# Side-chain changes in a minibinder against a streptococcal TIR domain

The target, a TIR domain-containing protein from Streptococcus, presented a largely helical site where aromatic and aliphatic side chains lay beside charged ones. A 65-residue minibinder had to cover this mixed surface while compensating any polar groups it shielded from water. All structures and binding effects described here were computed, not measured.

Target sequence: MSKYNKLNKFMIEEFLKRTPYKLLAKEGSSGNLKARFKLENGNINFYSNGSITTDGKEALKLSQLLDHWNDTITNLQKTIFIVYAFQNRKKKDEVQQLLLEWGFKVEVMEDRAGNGVSLLNKLEKSVAKADYGIVLLSPDIEIEPGKFLPRPNVMMELGMLLGYLKDVENRISIINYKTDKADVEIASDILGVAYEEYNPATIATKLMNEVYHLYEFDGVIDY

Starting binder: NYYIEKSYRALADPDINAKAVKELVAEVEVEVKTANPEDRAELEELLIALATLFMHRLPREILDQ

A model of the two together, with the target as the first chain:
Amino acid sequence: MSKYNKLNKFMIEEFLKRTPYKLLAKEGSSGNLKARFKLENGNINFYSNGSITTDGKEALKLSQLLDHWNDTITNLQKTIFIVYAFQNRKKKDEVQQLLLEWGFKVEVMEDRAGNGVSLLNKLEKSVAKADYGIVLLSPDIEIEPGKFLPRPNVMMELGMLLGYLKDVENRISIINYKTDKADVEIASDILGVAYEEYNPATIATKLMNEVYHLYEFDGVIDY
Amino acid sequence: NYYIEKSYRALADPDINAKAVKELVAEVEVEVKTANPEDRAELEELLIALATLFMHRLPREILDQ
Repeated sequence: MSKYNKLNKFMIEEFLKRTPYKLLAKEGSSGNLKARFKLENGNINFYSNGSITTDGKEALKLSQLLDHWNDTITNLQKTIFIVYAFQNRKKKDEVQQLLLEWGFKVEVMEDRAGNGVSLLNKLEKSVAKADYGIVLLSPDIEIEPGKFLPRPNVMMELGMLLGYLKDVENRISIINYKTDKADVEIASDILGVAYEEYNPATIATKLMNEVYHLYEFDGVIDY
Repeated sequence: NYYIEKSYRALADPDINAKAVKELVAEVEVEVKTANPEDRAELEELLIALATLFMHRLPREILDQ
């Protein structure tokens, strides 16, 4: 008996399509049991707390197949790192929620008042674990009426990402939260990095187009 | 609207492949630019749903290869 941390209802249904065993019945909830999938070789029980168990004639074999499936899904999971200033936490939450819904692991780096050396060390360690980086830029510091810069530490973190990642144009995107009334000045040397001005109507499809390429870069799918 | 209906059919199809969904997203993005305000608002909501559908189907297709 084991808990599978990557298996939701959809992933169980995909497993059932790929198992050599026929689904005989699907039973509804009873107490803490949300669903029971009866197969010709045993049963899969899905509980309200997310636990999954097997029982029946070949329960061990079925459990081993589920373990393999869970490992396969875990190995496909990509990690996305988000860099943002603390005043932009709500903007970060919007992006993070969408990426989490899509199945990504999300690591966050919030720029706040603190030790710059400690921040740089944390950034390096976080980048080493990430497959992709998203940098949120915003009109933080007014330099002229209506013209702004992002916080200096966010720009420094962007610069470190550009220097650290070998294939930055395929591993980093920038979302600029400029507005008609608050222009955000950005150095021209970020050409080639994916760059989007924030638009609530299009942000989901623009993010989709940037992050699905993680699978293309691994050479698994050509879209 | 043809694309609103096509989007709902795609969302209801449990076996639609990721490539077909991505192509539909591109078609809807074009339609949004010229749609009337009522259709545009619905198409914009559908774009979010279609992007999510695409990202959900992508792991399935990787596993099938």

Each variant was made from the parent, the best design at that point. Changed residues belong to the binder, and their contact partners to the target.

## The contact faces of helices 2 and 3

The variant p.Phe54Gly/p.Ile62Val altered two helix 3 residues: Phe54, which lay against target Met208 and Tyr212, and Ile62, which touched Leu76, Tyr215, Val220 and Ile221. Much weaker binding was computed, and no reliable pose emerged. Both changes removed nonpolar surface, and glycine may also have loosened the helix, but their effects could not be separated.

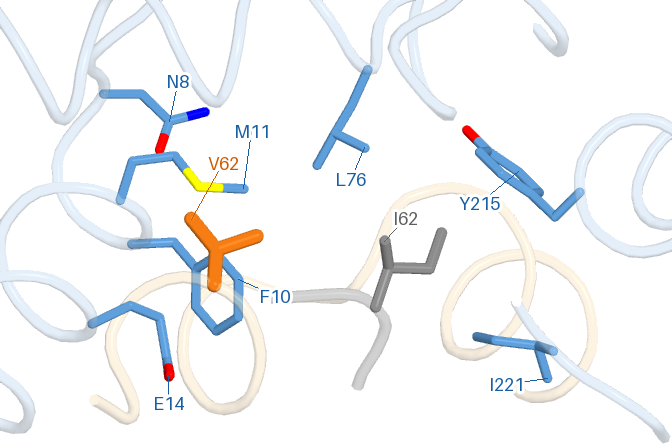
The p.Ile62Val change overlaid on the parent's pose near target Leu76, Tyr215 and Ile221, with the old side chain gray, the new orange and target residues blue. Each close-up shows one of several predicted models, with close polar atoms joined by dashes; the discussion ignores those that don't recur across predictions.

Leu58, nestled among target Tyr212, Tyr215, Ile221 and Tyr223, was replaced in p.Leu58Gln. This binder was predicted to bind far more weakly than the parent. Gln58 kept only Tyr212, hydrogen-bonding to its backbone, and binder residues 60 to 62 each lost a contact. The new bond probably could not repay the lost hydrophobic fit.

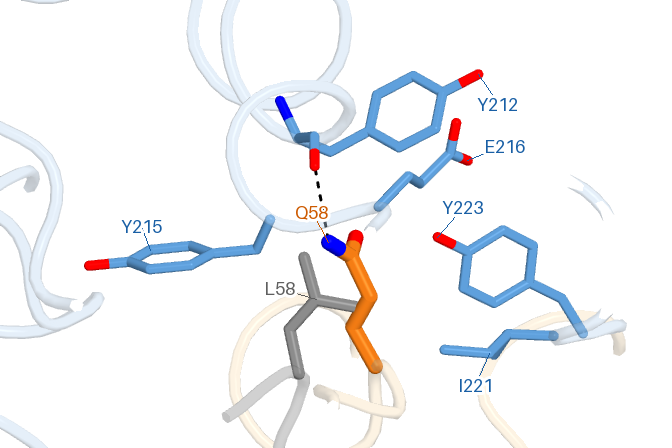
The p.Leu58Gln change beside target Tyr212, Tyr215, Ile221 and Tyr223.

In p.Ala51Ser/p.Phe54Val, Phe54 changed together with Ala51, which sat against target Ala204, Thr205 and Met208. With these changes, binding would probably be severely compromised. The complex could not be modelled with confidence. A buried hydroxyl, the missing ring or both may have been responsible.

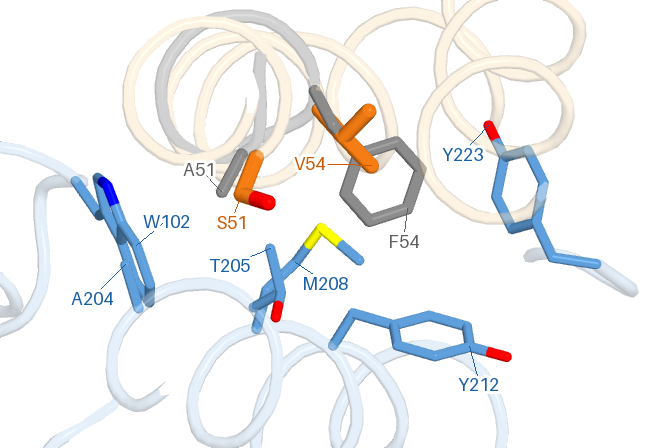
The p.Ala51Ser/p.Phe54Val changes overlaid on the parent's pose near target Ala204, Thr205, Met208 and Tyr212.

On helix 2, p.Val25Leu lengthened a side chain touching target Thr205 and Met208. It produced a large loss in predicted binding. Leu25 retained only Met208, binder Glu29 and Ala51 lost Thr205, and binder Lys19 lost Tyr223. The extra bulk may have pushed the binder off its seat.

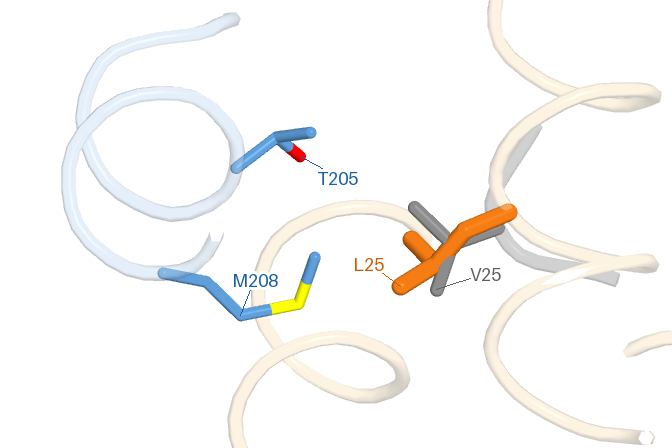
The p.Val25Leu change beside target Thr205 and Met208.

The variant p.Leu58Phe/p.Gln65Asp changed the leucine in the tyrosine cluster and the terminal glutamine, which grazed target Val220 and Ile221. The calculation gave much weaker binding, without a dependable pose. The rigid ring may have fitted poorly, although the added charge could also have contributed.

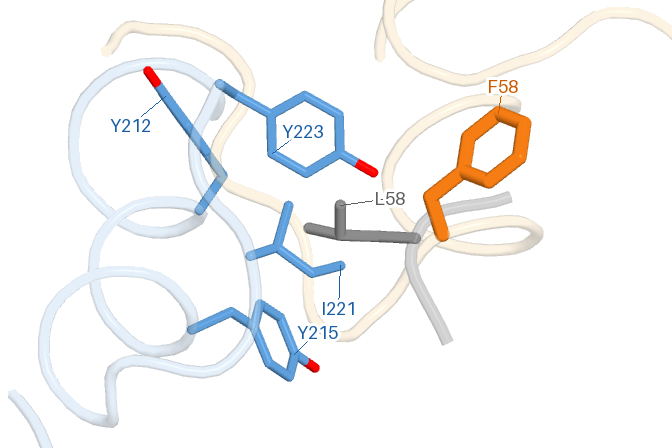
The p.Leu58Phe change overlaid on the parent's pose among target Tyr212, Tyr215, Ile221 and Tyr223.

## Helix 1 and the surroundings of the target's aromatic residues

The change p.Glu5Asp shortened a helix 1 residue that had no persistent target contact. This binder was expected to bind more strongly than the parent, and it became the new parent. Asp5 also stayed clear of the target, so the contacts did not explain the gain.

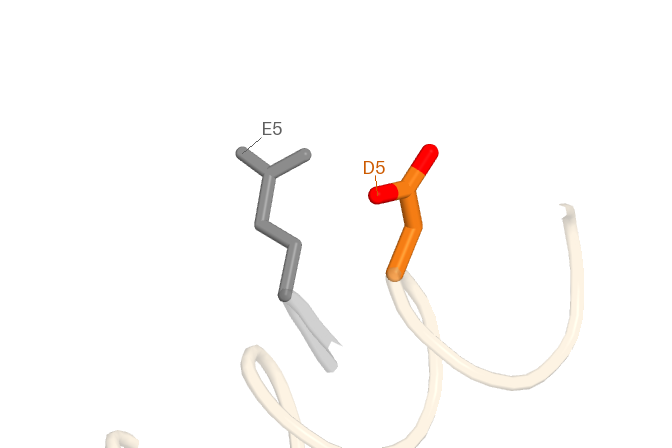
The p.Glu5Asp change, with no target residue near enough to draw.

In this parent, Phe54 touched target Met208, Tyr212 and Tyr223. Were p.Phe54Trp introduced, binding would probably be greatly impaired. No pose could be trusted. Because this change stood alone, it suggested that aromatic character was not enough and that the larger indole did not fit.

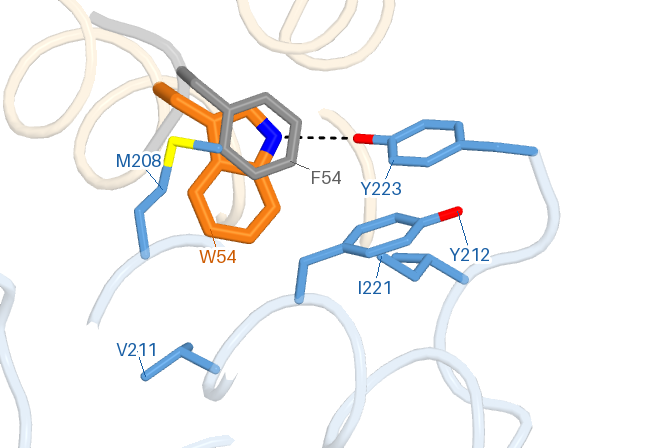
The p.Phe54Trp change near target Met208, Tyr212 and Tyr223.

Ile62, resting on target Leu76, Tyr215 and Val220, was exchanged in p.Ile62Thr. This produced a loss in computed binding. Thr62 held no steady contact, and binder Asp64 lost its salt bridge to Arg18, although binder Lys22 gained a hydrogen bond to Tyr212. Threonine kept the branching but was probably too small and polar for this patch.

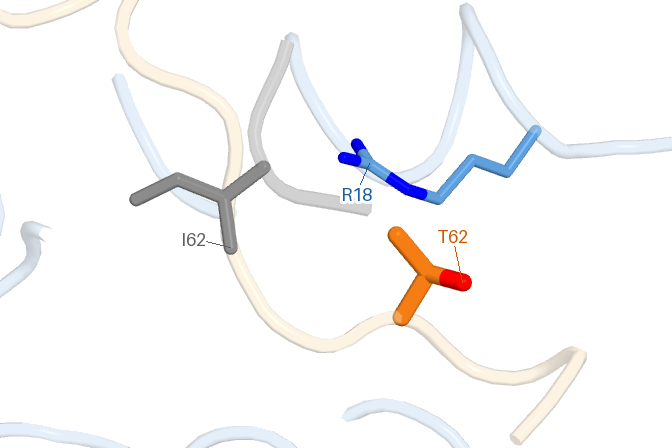
The p.Ile62Thr change near target Arg18, with the parent overlaid on the variant's pose.

The variant p.Val32Ala/p.Met55Phe combined a helix 2 position lacking stable target contacts with Met55, which lay on target Trp102, Phe104 and Met208. Tighter binding was computed, and both changes were carried forward. Phe55 kept those partners and added Val211 and Tyr212, while Ala32 remained out of contact. Binder Ala51 gained Trp102, whereas Ile48 lost Ala204 and Thr52 lost Glu101. The ring plausibly filled the aromatic pocket better, though neither change was tested alone.

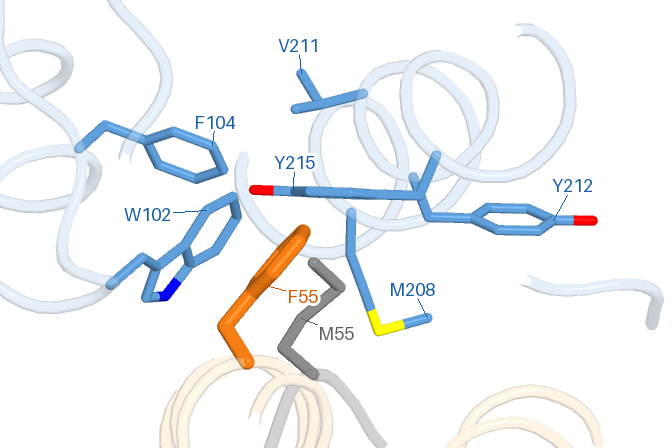
The p.Met55Phe change among target Trp102, Phe104, Met208, Val211 and Tyr212.

Leu58, now touching target Tyr215 and Ile221, was replaced in p.Leu58Asp. This binder was predicted to bind much more weakly than the parent, and its placement was uncertain. As with glutamine, a polar group probably suited these nonpolar partners poorly, and a carboxylate is especially costly to strip of water.

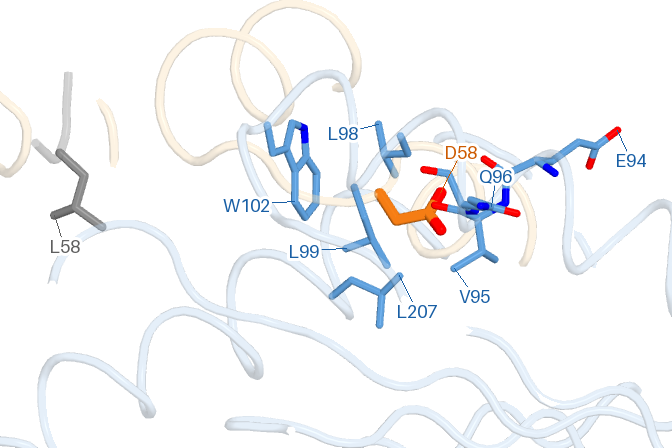
The p.Leu58Asp change overlaid on the parent's pose, with target Leu98, Trp102 and Leu207 among the residues drawn.

## The flanks of the interface

The variant p.Lys22Met/p.His56Tyr replaced Lys22, which lay on target Tyr212 and Tyr223, and His56, which hydrogen-bonded to the Glu101 backbone. With this pair, binding would probably be compromised. Met22 kept both tyrosines and added Met208, and binder Thr52 regained Glu101, but Tyr56 only brushed Phe10 and Glu101. The lost hydrogen bond may have outweighed the added packing.

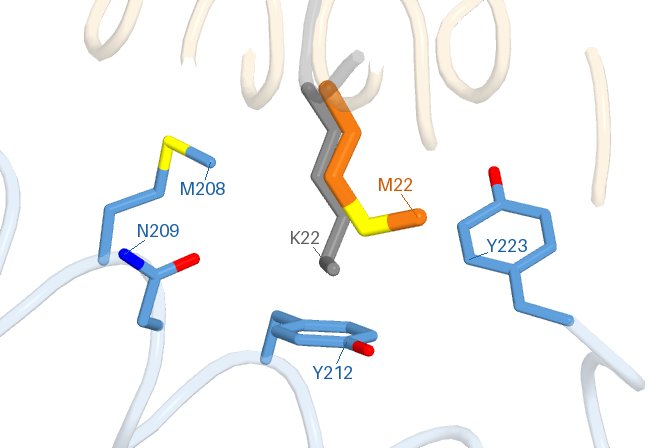
The p.Lys22Met change beside target Met208, Tyr212 and Tyr223.

Early in helix 3, p.Ile48Ala trimmed a residue covering target Pro200 and Ala201. It produced a steep loss in predicted binding. Ala48 scarcely reached Ala204 and Thr205, binder Ala51 lost Trp102 and Phe55 lost Val211, although Lys22 gained Met208. Isoleucine's bulk probably helped seat the helix along its length.

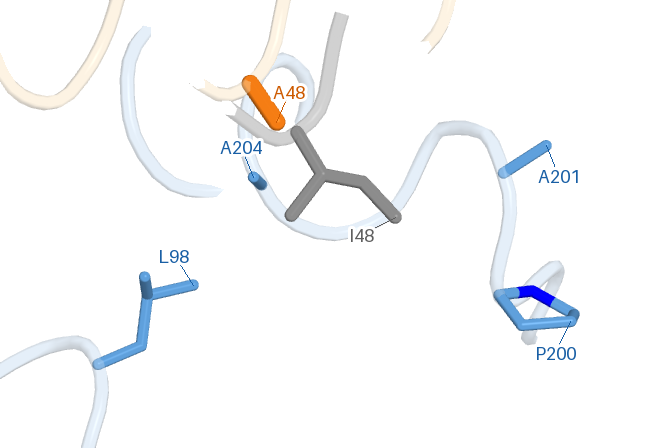
The p.Ile48Ala change near target Pro200, Ala201 and Ala204.

In p.Glu29Asp/p.Leu47Lys, the outgoing glutamate had packed against and hydrogen-bonded to target Thr205, and the leucine had touched Ala201 and Thr205. Far weaker binding was computed. Asp29 hardly reached Thr205, Lys47 traded its packing for a hydrogen bond to the Ala201 backbone, and binder Lys22 gained Met208. Either change could have mattered, since both loosened the hold on Thr205.

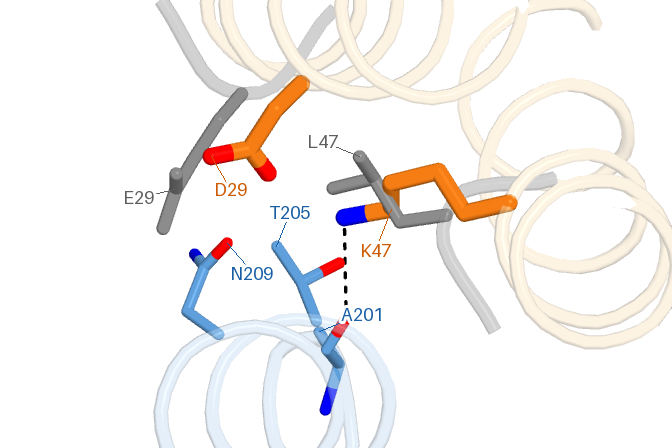
The p.Glu29Asp/p.Leu47Lys changes beside target Ala201, Thr205 and Asn209.

## The C-terminal turns of helix 3 and the Tyr212 surface

The change p.Ile62Lys put a charge where isoleucine had met target Leu76, Tyr215 and Val220. This binder was expected to bind far more weakly than the parent, and no credible pose was found. Together with threonine, lysine suggested that this patch preferred a wholly nonpolar side chain.

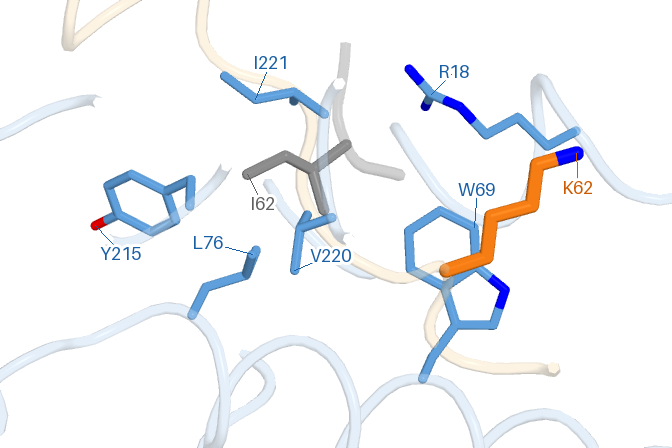
The p.Ile62Lys change overlaid on the parent's pose near target Arg18, Leu76, Tyr215 and Val220.

Pro59 lay within helix 3 and made no lasting target contact. If p.Pro59Leu were made, binding would probably be improved, so this variant became the parent. Leu59 reached target Phe10 and Met11, binder His56 gained Phe10 and Leu63 gained Arg18, while Lys22 lost Tyr223. Leucine likely covered unused hydrophobic surface, and restoring a backbone amide hydrogen may have steadied the helix.

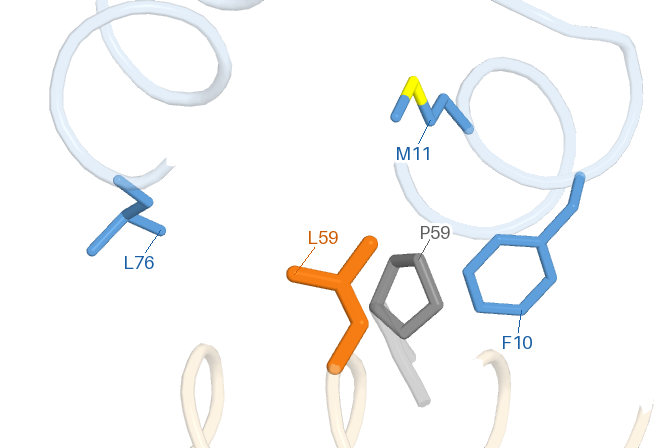
The p.Pro59Leu change beside target Phe10, Met11 and Leu76.

The variant p.Lys22Leu/p.Phe54Lys altered two residues lying on target Tyr212, with Phe54 also touching Met208. The pair produced a large loss in modelled binding. Both replacements kept those partners and binder Leu63 gained Glu14, but binder Glu44, Leu47 and Ile48 lost contacts with Asn199, Ala201 and Pro200, respectively. A flexible, charged lysine was probably a poor substitute for the ring, though Leu22 may have shared responsibility.

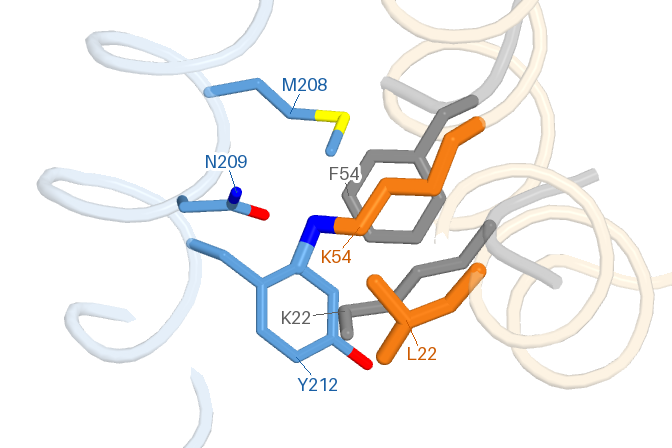
The p.Lys22Leu/p.Phe54Lys changes beside target Met208, Asn209 and Tyr212.

## The resulting interface

The best design carried p.Glu5Asp/p.Val32Ala/p.Met55Phe/p.Pro59Leu. It was predicted to bind far better than the starting binder, with a confidently modelled interface.

Final binder: NYYIDKSYRALADPDINAKAVKELVAEVEVEAKTANPEDRAELEELLIALATLFFHRLLREILDQ

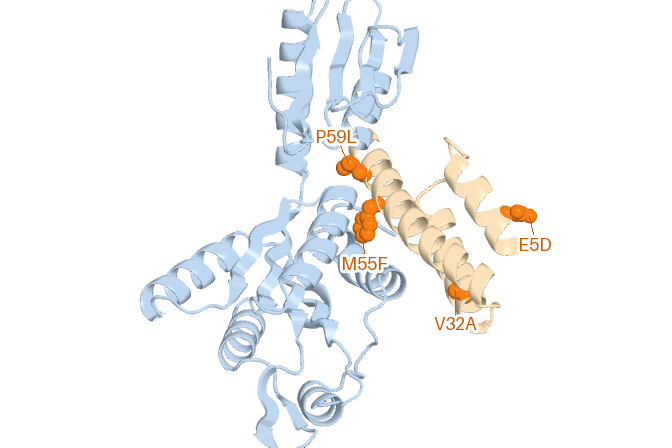
The final complex, with the target pale blue, the binder pale orange and side chains differing from the start as orange spheres.

The predictions favored a closely fitted nonpolar face on binder helix 3. It comprised Ile48 on target Pro200 and Ala201, Phe54 on Met208 and Tyr212, Leu58 on Tyr215, Ile221 and Tyr223, and Ile62 on Leu76, Tyr215 and Val220. Leu59 extended it to target Phe10 and Met11, and Phe55, supported only as one of a pair, filled the pocket beside Trp102 and Phe104. Helix 2 contributed a compact Val25 against target Thr205 and Met208.

Around this face, the favored design kept hydrogen bonds from binder Glu29 to target Thr205 and from His56 to the Glu101 backbone, and a salt bridge from Asp64 to Arg18, although none was changed in isolation. The predictions argued against polar or charged side chains at binder positions 58 and 62, trimming position 48, and enlarging positions 25 or 54.